Q: The target is an inhibitor I66 domain containing protein from Pleosporineae.

Target sequence: MSENMDSLPKPFTIEIDGNPISKIDAVPEGREQAKIGSEPAVFELKNGRLQCDGHILARAMLEDRSLLPKRVYWYPAGTTEQTQDVTASKHGEEYRLHFSNCPLTAKEEGVFAEMLDRDDHSKVVLKMQ

Starting minibinder: NEYEEDLYYYLIYLPYALKELSKIKDREKKIKLAGAFIKKAKEHYINEELIENMIAQMKKAVQ

Modelled complex:
Amino acid sequence: MSENMDSLPKPFTIEIDGNPISKIDAVPEGREQAKIGSEPAVFELKNGRLQCDGHILARAMLEDRSLLPKRVYWYPAGTTEQTQDVTASKHGEEYRLHFSNCPLTAKEEGVFAEMLDRDDHSKVVLKMQ
Amino acid sequence: NEYEEDLYYYLIYLPYALKELSKIKDREKKIKLAGAFIKKAKEHYINEELIENMIAQMKKAVQ
């Protein structure tokens, strides 16, 4: 029924427990952790690249080996080898994002990928534009 | 060695798990979350003594 897609047809915002992932003006020093905030970023997903204004939202290719949640970062446009791809699946009329099989969560305003297979995941909503 | 590496990550993971459990008031949800932490640890840590310790800590935390 649901398929694993590397592209979505329309731009969208992402809310985590009702709080949007906020846009970023510039990505200093190679990357910066994404945050929830008041000015929603508008994303496109194309060929596994989740982008807003060219900046890429992704998990790092190289992560520590702990089982703790993994930070989700903004990377500059054109970053390729330092990031893991993002996919989506459709469940009814809603889309879900997968950061290397992990859903998003937010902790203290920071955006993370949840490593734990828990029943009480954050509610992540894509609002198609 | 593998035990020292397992212990290192276990000493990071266990406090995180206990902190997450402390946020849950509903006992049934606490038990489910504790189970999820134990399952994840079993998938990634080989040392049975660490797993047994974690199970004991999780049982105590969900009381």

All structures and binding changes here are computational predictions, not observations.

With phenylalanine in place of the binder's Tyr45, is the mutant expected to keep, gain or lose binding?

A: It is expected to gain binding, and it becomes the parent, the design that further mutations build on. Either ring at this loop position rests against the target's Leu67. Dropping the hydroxyl probably makes a better partner for that nonpolar side chain.

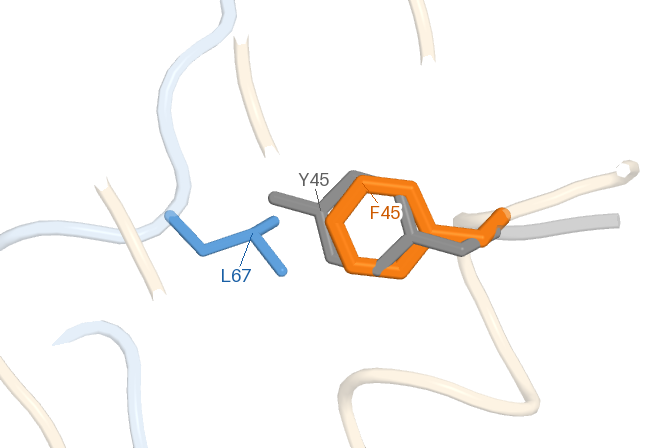
Phenylalanine in place of Tyr45, with the old side chain gray, the new one orange and the target's Leu67 blue. Here and below, any dashes link polar atoms that lie close in one sampled model; some don't hold up in repeat predictions, and the text doesn't count them.

Q: Is predicted binding worse or better with phenylalanine in place of Tyr16?

A: Worse, so Tyr16 stays. The ring, in the first helix, still lies against the target's Leu68 and Pro69. However, the binder's Glu20 and Leu33 lose contact with target Arg118, and its Ala36 with target Leu116. The hydroxyl may help seat the binder so that it reaches that second target loop.

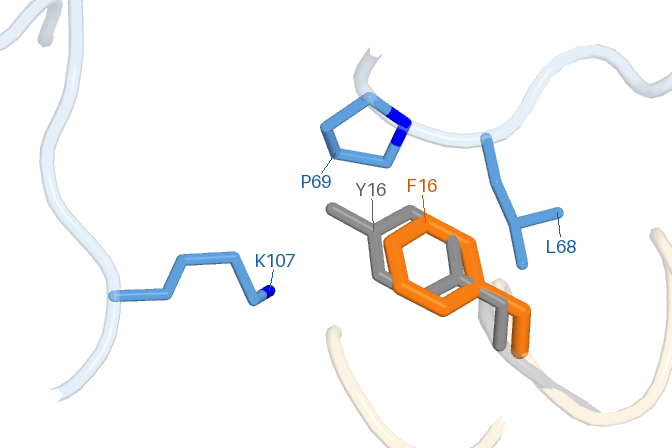
Phenylalanine in place of Tyr16, with target Leu68, Pro69 and Lys107.

Q: Suppose alanine goes in place of Tyr9 and proline in place of Glu48. What happens to binding?

A: Predicted binding decreases, and the parent stands. Tyr9, in the first helix, lies against the target's Arg65 and Ser66, while Glu48, in the third, has no consistent target contact. The mutant cannot be placed reliably on the target. Either the lost ring or a proline disturbing the helix could be responsible.

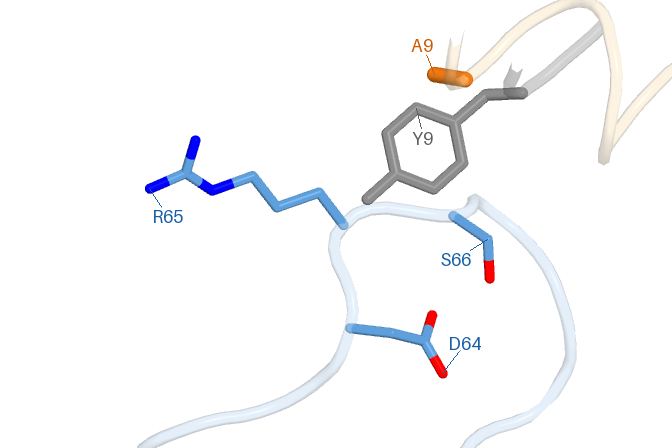
Alanine in place of Tyr9, with target Asp64, Arg65 and Ser66.

Q: How does a mutant with aspartate in place of Tyr9 bind compared with the parent?

A: It is predicted to bind more tightly, and becomes the new parent. Aspartate gives up the contact with target Ser66 but stays against Arg65 and forms a salt bridge with it. That charge pairing seems to outweigh two other losses, the bridge from Glu20 to target Arg118 and the contact of Lys40 with target Leu67.

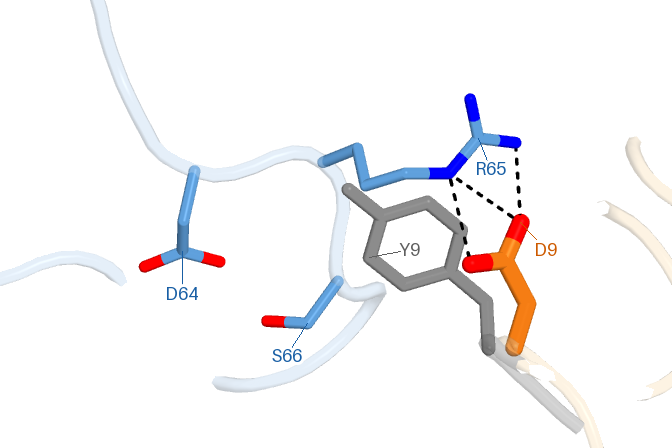
Aspartate in place of Tyr9, with target Asp64, Arg65 and Ser66.

Q: Is binding impaired by glutamate in place of Ala36?

A: Yes, severely in the prediction, so the alanine stays. It sits in the second helix and just grazes the target's Leu116, Asp117 and Arg118. No dependable bound structure emerges for the mutant, but a longer, negative side chain might crowd this loop or be repelled by Asp117.

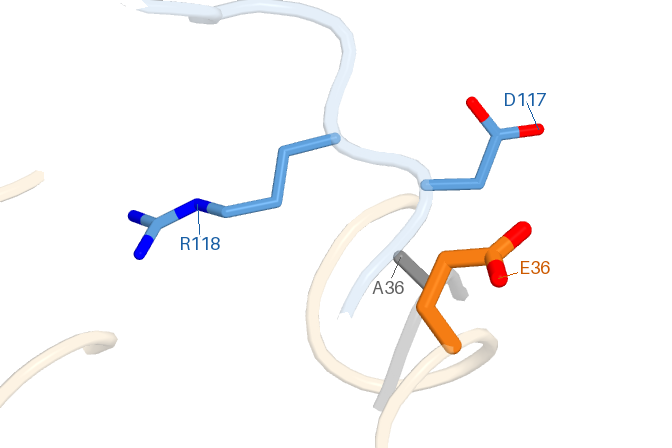
Glutamate in place of Ala36, with target Asp117 and Arg118.

Q: What is predicted for complex formation with tyrosine in place of Asp9 together with glutamate in place of Ala36?

A: It is predicted to be strongly disfavoured, and neither mutation is kept. The pair removes the acid that bridges to target Arg65 and adds one beside target Asp117. How this mutant would sit is uncertain. The glutamate is very damaging alone, so the tyrosine's share is unclear.

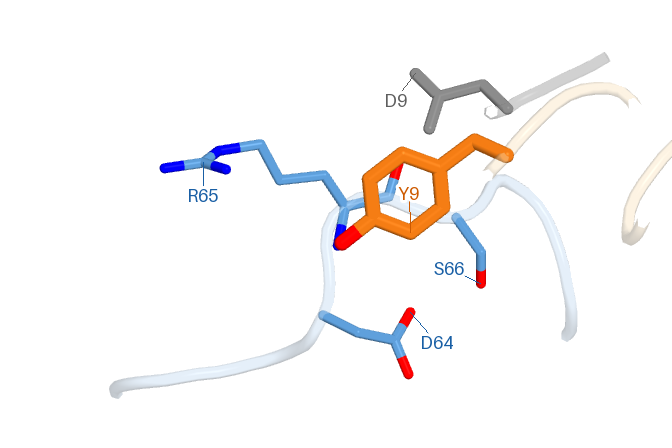
Tyrosine in place of Asp9, with target Asp64, Arg65 and Ser66.

Q: Should I expect serine in place of Tyr13 to keep, gain or lose binding?

A: A large gain is predicted, and this mutant takes over as parent. Tyrosine at this first-helix position only leans on the target's Leu67, whereas serine also hydrogen bonds to its backbone. The binder's Asp6 gains a salt bridge to target Arg65, and Asp9 bonds to that arginine's backbone, though it now lies near the like-charged target Asp64.

Some contacts go: Glu5 no longer rests on target Arg65, Ile12 leaves target Leu68, and Glu20 loses a bridge to target Lys107. The smaller side chain plausibly lets the helix settle closer to the loop's backbone.

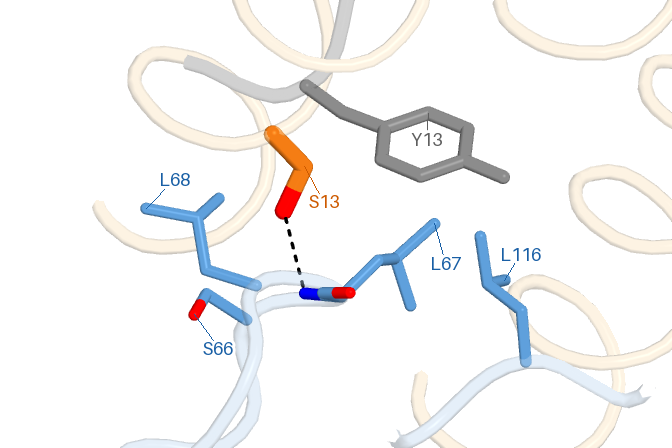
Serine in place of Tyr13, with target Ser66, Leu67, Leu68 and Leu116.

Q: Is modelled binding worse or better with phenylalanine in place of Ala41?

A: Far worse, so the parent is unchanged. Ala41, in the second helix, only brushes the target's Leu67. The ring makes fuller contact, but Asp9 and Lys40 lose their hydrogen bonds to the backbone of target Arg65 and Met115, respectively. The added bulk may wedge the partners out of alignment.

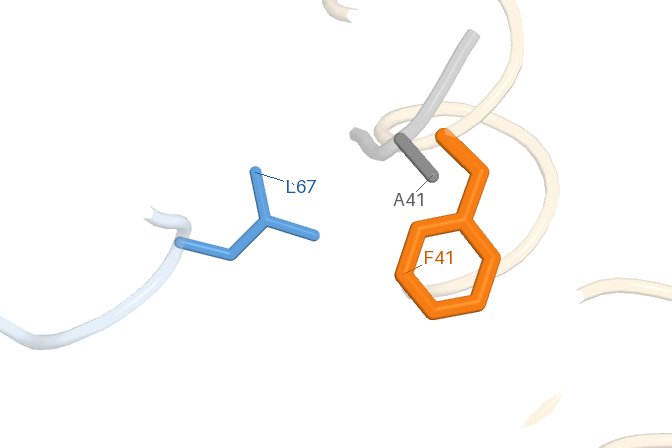
Phenylalanine in place of Ala41, with target Leu67.

Q: If lysine goes in place of Pro15, what happens to binding?

A: Predicted binding stays about level, and the parent keeps its proline. Neither residue at this first-helix position touches the target consistently. Contacts shift elsewhere, perhaps cancelling out: for example, Lys39 gains a salt bridge to target Asp117, while Lys40 loses its hydrogen bond to target Met115.

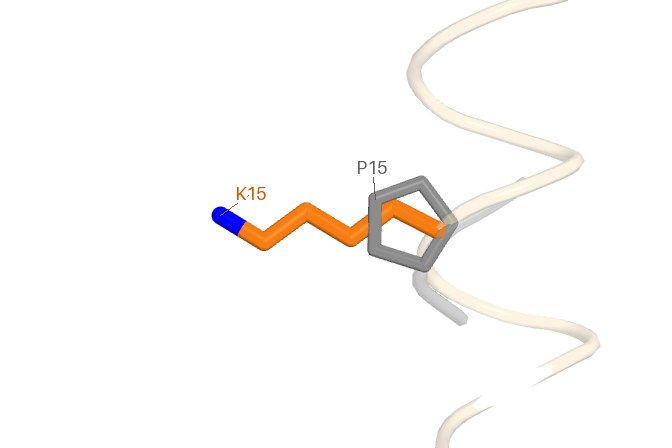
Lysine in place of Pro15, with no target residue near enough to draw.

Q: Describe how a mutant with leucine in place of Phe37 binds compared with the parent.

A: It is predicted to bind much as the parent does, and is not carried forward. From the second helix, phenylalanine touches the target's Leu67 and Leu116. Leucine reaches only Leu116, and the binder's Leu33 leaves target Arg118. The binder's Tyr16 picks up contact with Leu67, which may compensate.

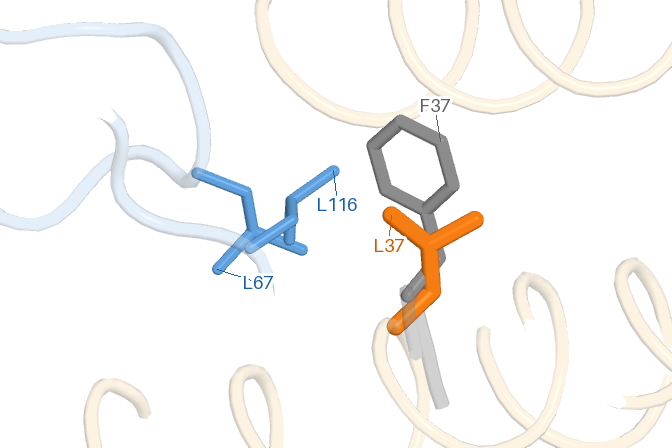
Leucine in place of Phe37, with target Leu67 and Leu116.

Q: Does glutamine in place of Ala41 impair binding?

A: Yes, the predicted loss is large, and Ala41 remains. Glutamine, like alanine, scarcely meets the target's Leu67. Meanwhile the binder's His44 and Phe45 both come off that leucine, and His44 loses its hydrogen bond to the backbone of target Ser66. The longer side chain appears to displace its neighbours.

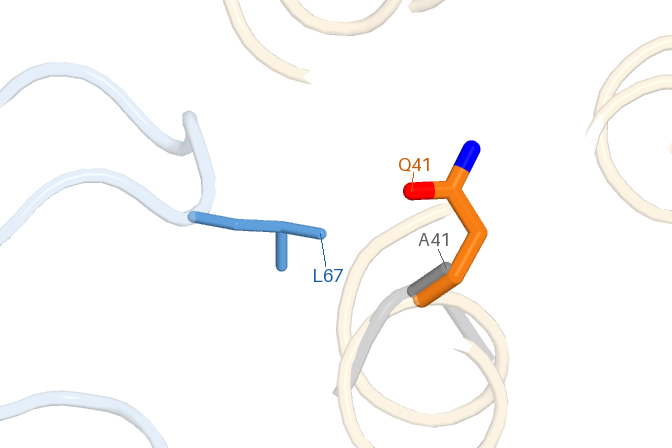
Glutamine in place of Ala41, with target Leu67.

Q: Predict the effect on complex formation of glutamine in place of Asp9.

A: Complex formation is predicted to be disfavoured, so Asp9 stays. Glutamine touches the target's Arg65 and Ser66, hydrogen bonds to the backbone of both, and avoids the like-charge encounter with target Asp64. It cannot form the salt bridge to Arg65, however, which suggests that the charge pair is worth more than those benefits.

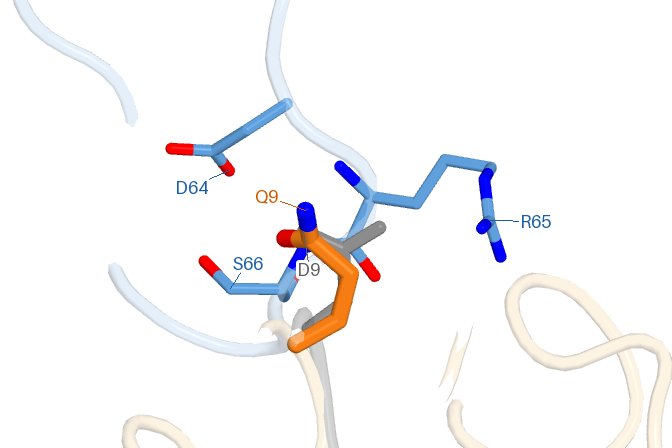
Glutamine in place of Asp9, with target Asp64, Arg65 and Ser66.

Q: Is a mutant with isoleucine in place of Ser13 expected to keep, gain or lose binding?

A: It is expected to lose a great deal, and the serine is retained. Isoleucine has no hydroxyl to bond with the backbone of target Leu67, and its branched bulk may hold the helix away. That is an inference from chemistry, since the mutant has no trustworthy modelled placement.

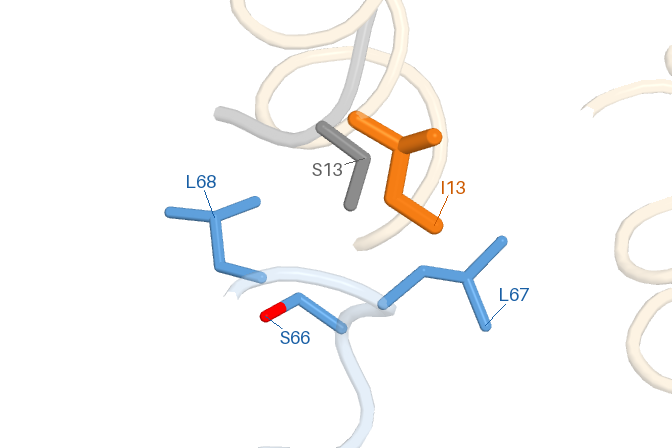
Isoleucine in place of Ser13, with target Ser66, Leu67 and Leu68.

Q: Is computed binding worse or better with aspartate in place of Lys40?

A: Much worse, so the lysine stays. From the second helix it lies along the target's Leu67 and hydrogen bonds to the backbone of target Met115. The mutant's bound arrangement is unresolved, but aspartate is short, cannot donate that bond, and may be repelled by acidic residues in the same target loop.

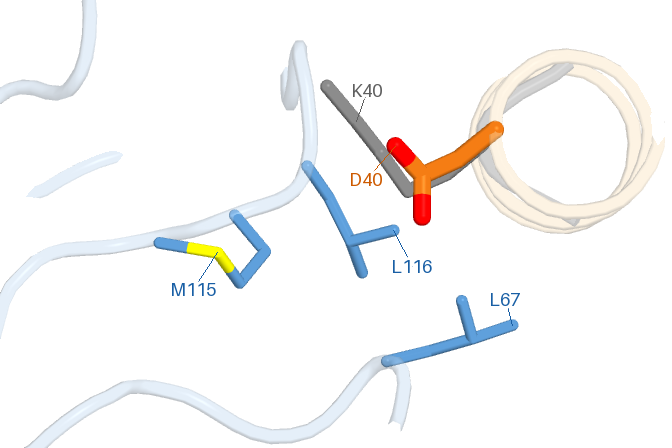
Aspartate in place of Lys40, laid onto the parent's pose, with target Leu67, Met115 and Leu116.

Q: Say isoleucine goes in place of Ala41. What happens to binding?

A: Predicted binding drops sharply, and the parent stands. Isoleucine presses on the target's Leu67 more than alanine does, but His44 loses its bond to the backbone of target Ser66. Aromatic, polar and branched replacements all cost hydrogen bonds to the target's backbone, which points to size as the problem.

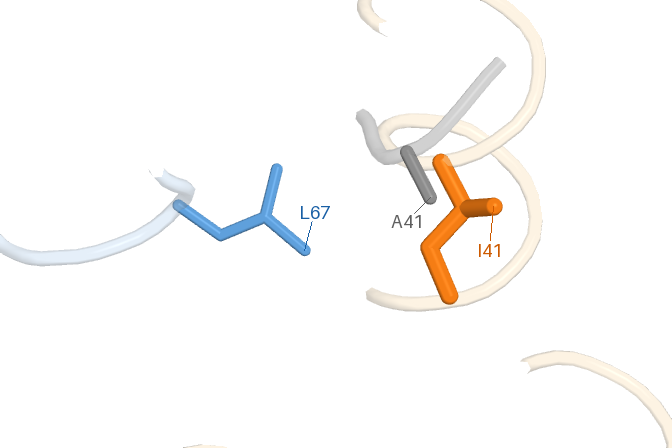
Isoleucine in place of Ala41, with target Leu67.

Q: On the present parent, how does binding compare with tyrosine in place of Asp9 and glutamate in place of Ala36?

A: The mutant is predicted to bind more weakly, and is set aside. Tyrosine spreads over the target's Asp64, Arg65 and Ser66 but forfeits the salt bridge and backbone hydrogen bond to Arg65. Where alanine only skims target Asp117, glutamate bonds to its backbone, yet brings two negative charges together. Either mutation could contribute to the loss.

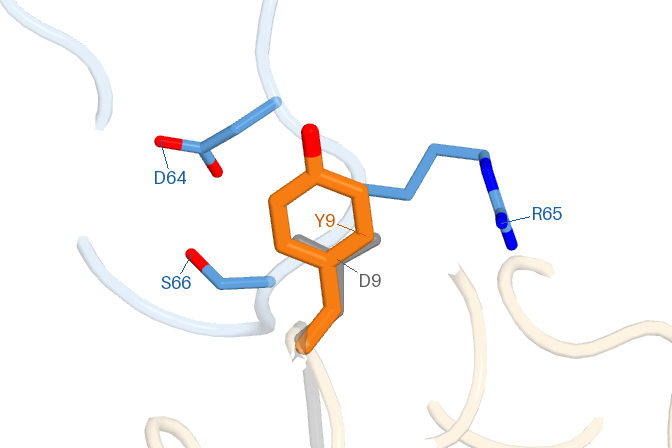
Tyrosine in place of Asp9, with target Asp64, Arg65 and Ser66.

Q: Is binding impaired by arginine in place of Lys32 along with asparagine in place of His44?

A: No, it is predicted to be enhanced, and both second-helix mutations pass into the parent. Arginine keeps lysine's contact and salt bridge with target Asp119. Asparagine keeps histidine's hydrogen bonds with target Arg65 and Ser66 and its contact with Leu67. These unchanged contacts do not explain the gain, and neither mutation can be credited alone.

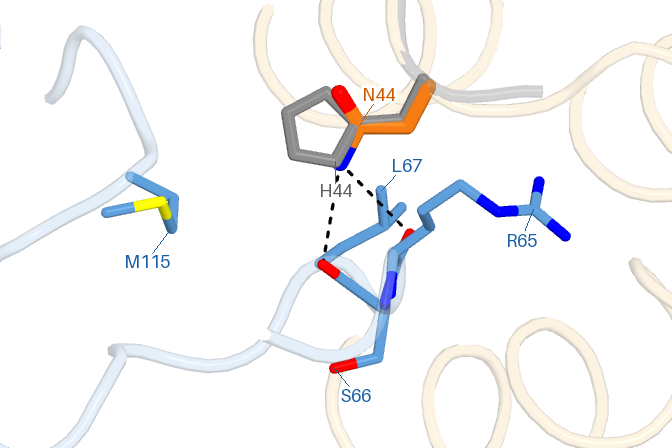
Asparagine in place of His44, with target Arg65, Ser66, Leu67 and Met115.

Q: What does valine in place of Phe37 do to complex formation?

A: It is predicted to leave it about the same, so Phe37 stays. Valine holds on to the target's Leu116 but not Leu67. Ala36 gains contact with target Asp117, while Leu33 leaves target Arg118 and Lys40 loses its bond to target Met115. As with leucine, a smaller nonpolar side chain seems sufficient.

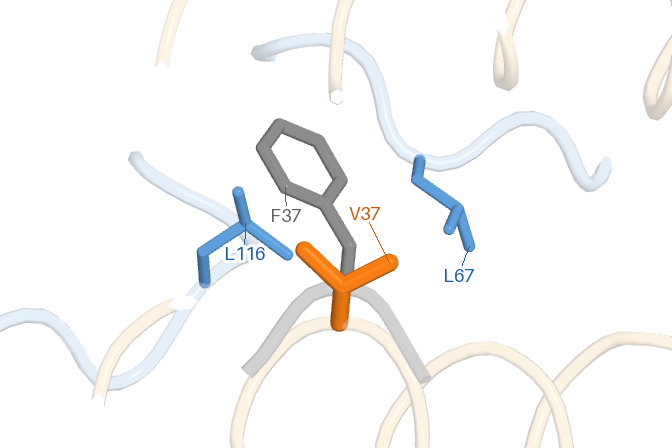
Valine in place of Phe37, with target Leu67 and Leu116.

Q: Which design comes out best overall?

A: The current parent, whose mutations give it Asp9, Ser13, Arg32, Asn44 and Phe45. It is predicted to bind far better than the starting design, with a confidently modelled interface.

Final sequence: NEYEEDLYDYLISLPYALKELSKIKDREKKIRLAGAFIKKAKENFINEELIENMIAQMKKAVQ

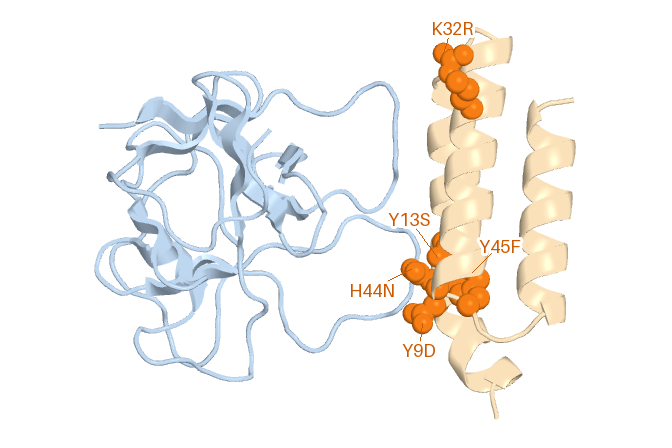
The whole final complex, with the target pale blue, the binder pale orange and side chains that differ from the start as orange spheres.

Q: What does this target want from a binder?

A: The predictions favour a close fit to two target loops, Asp64 to Pro69 and Met115 to Asp119. On the binder's first helix, they favour aspartate at position 9 to pair with target Arg65, a small hydrogen-bonding serine at 13 for the backbone of target Leu67, and tyrosine over phenylalanine at 16, against target Leu68 and Pro69.

Around the target's Leu67 and Leu116, they favour phenylalanine over tyrosine at binder position 45, and accept phenylalanine, leucine or valine at 37. The binder's long, positive Lys40 spans both loops. Arg32, facing target Asp119, and Asn44, bonding to the first loop's backbone, are favoured as a pair.

The things to avoid are bulk at binder positions 13 and 41, and acidic side chains at 36 and 40. In these predictions, extra contact with the target's Leu67 does not pay when it costs hydrogen bonds to the target's backbone.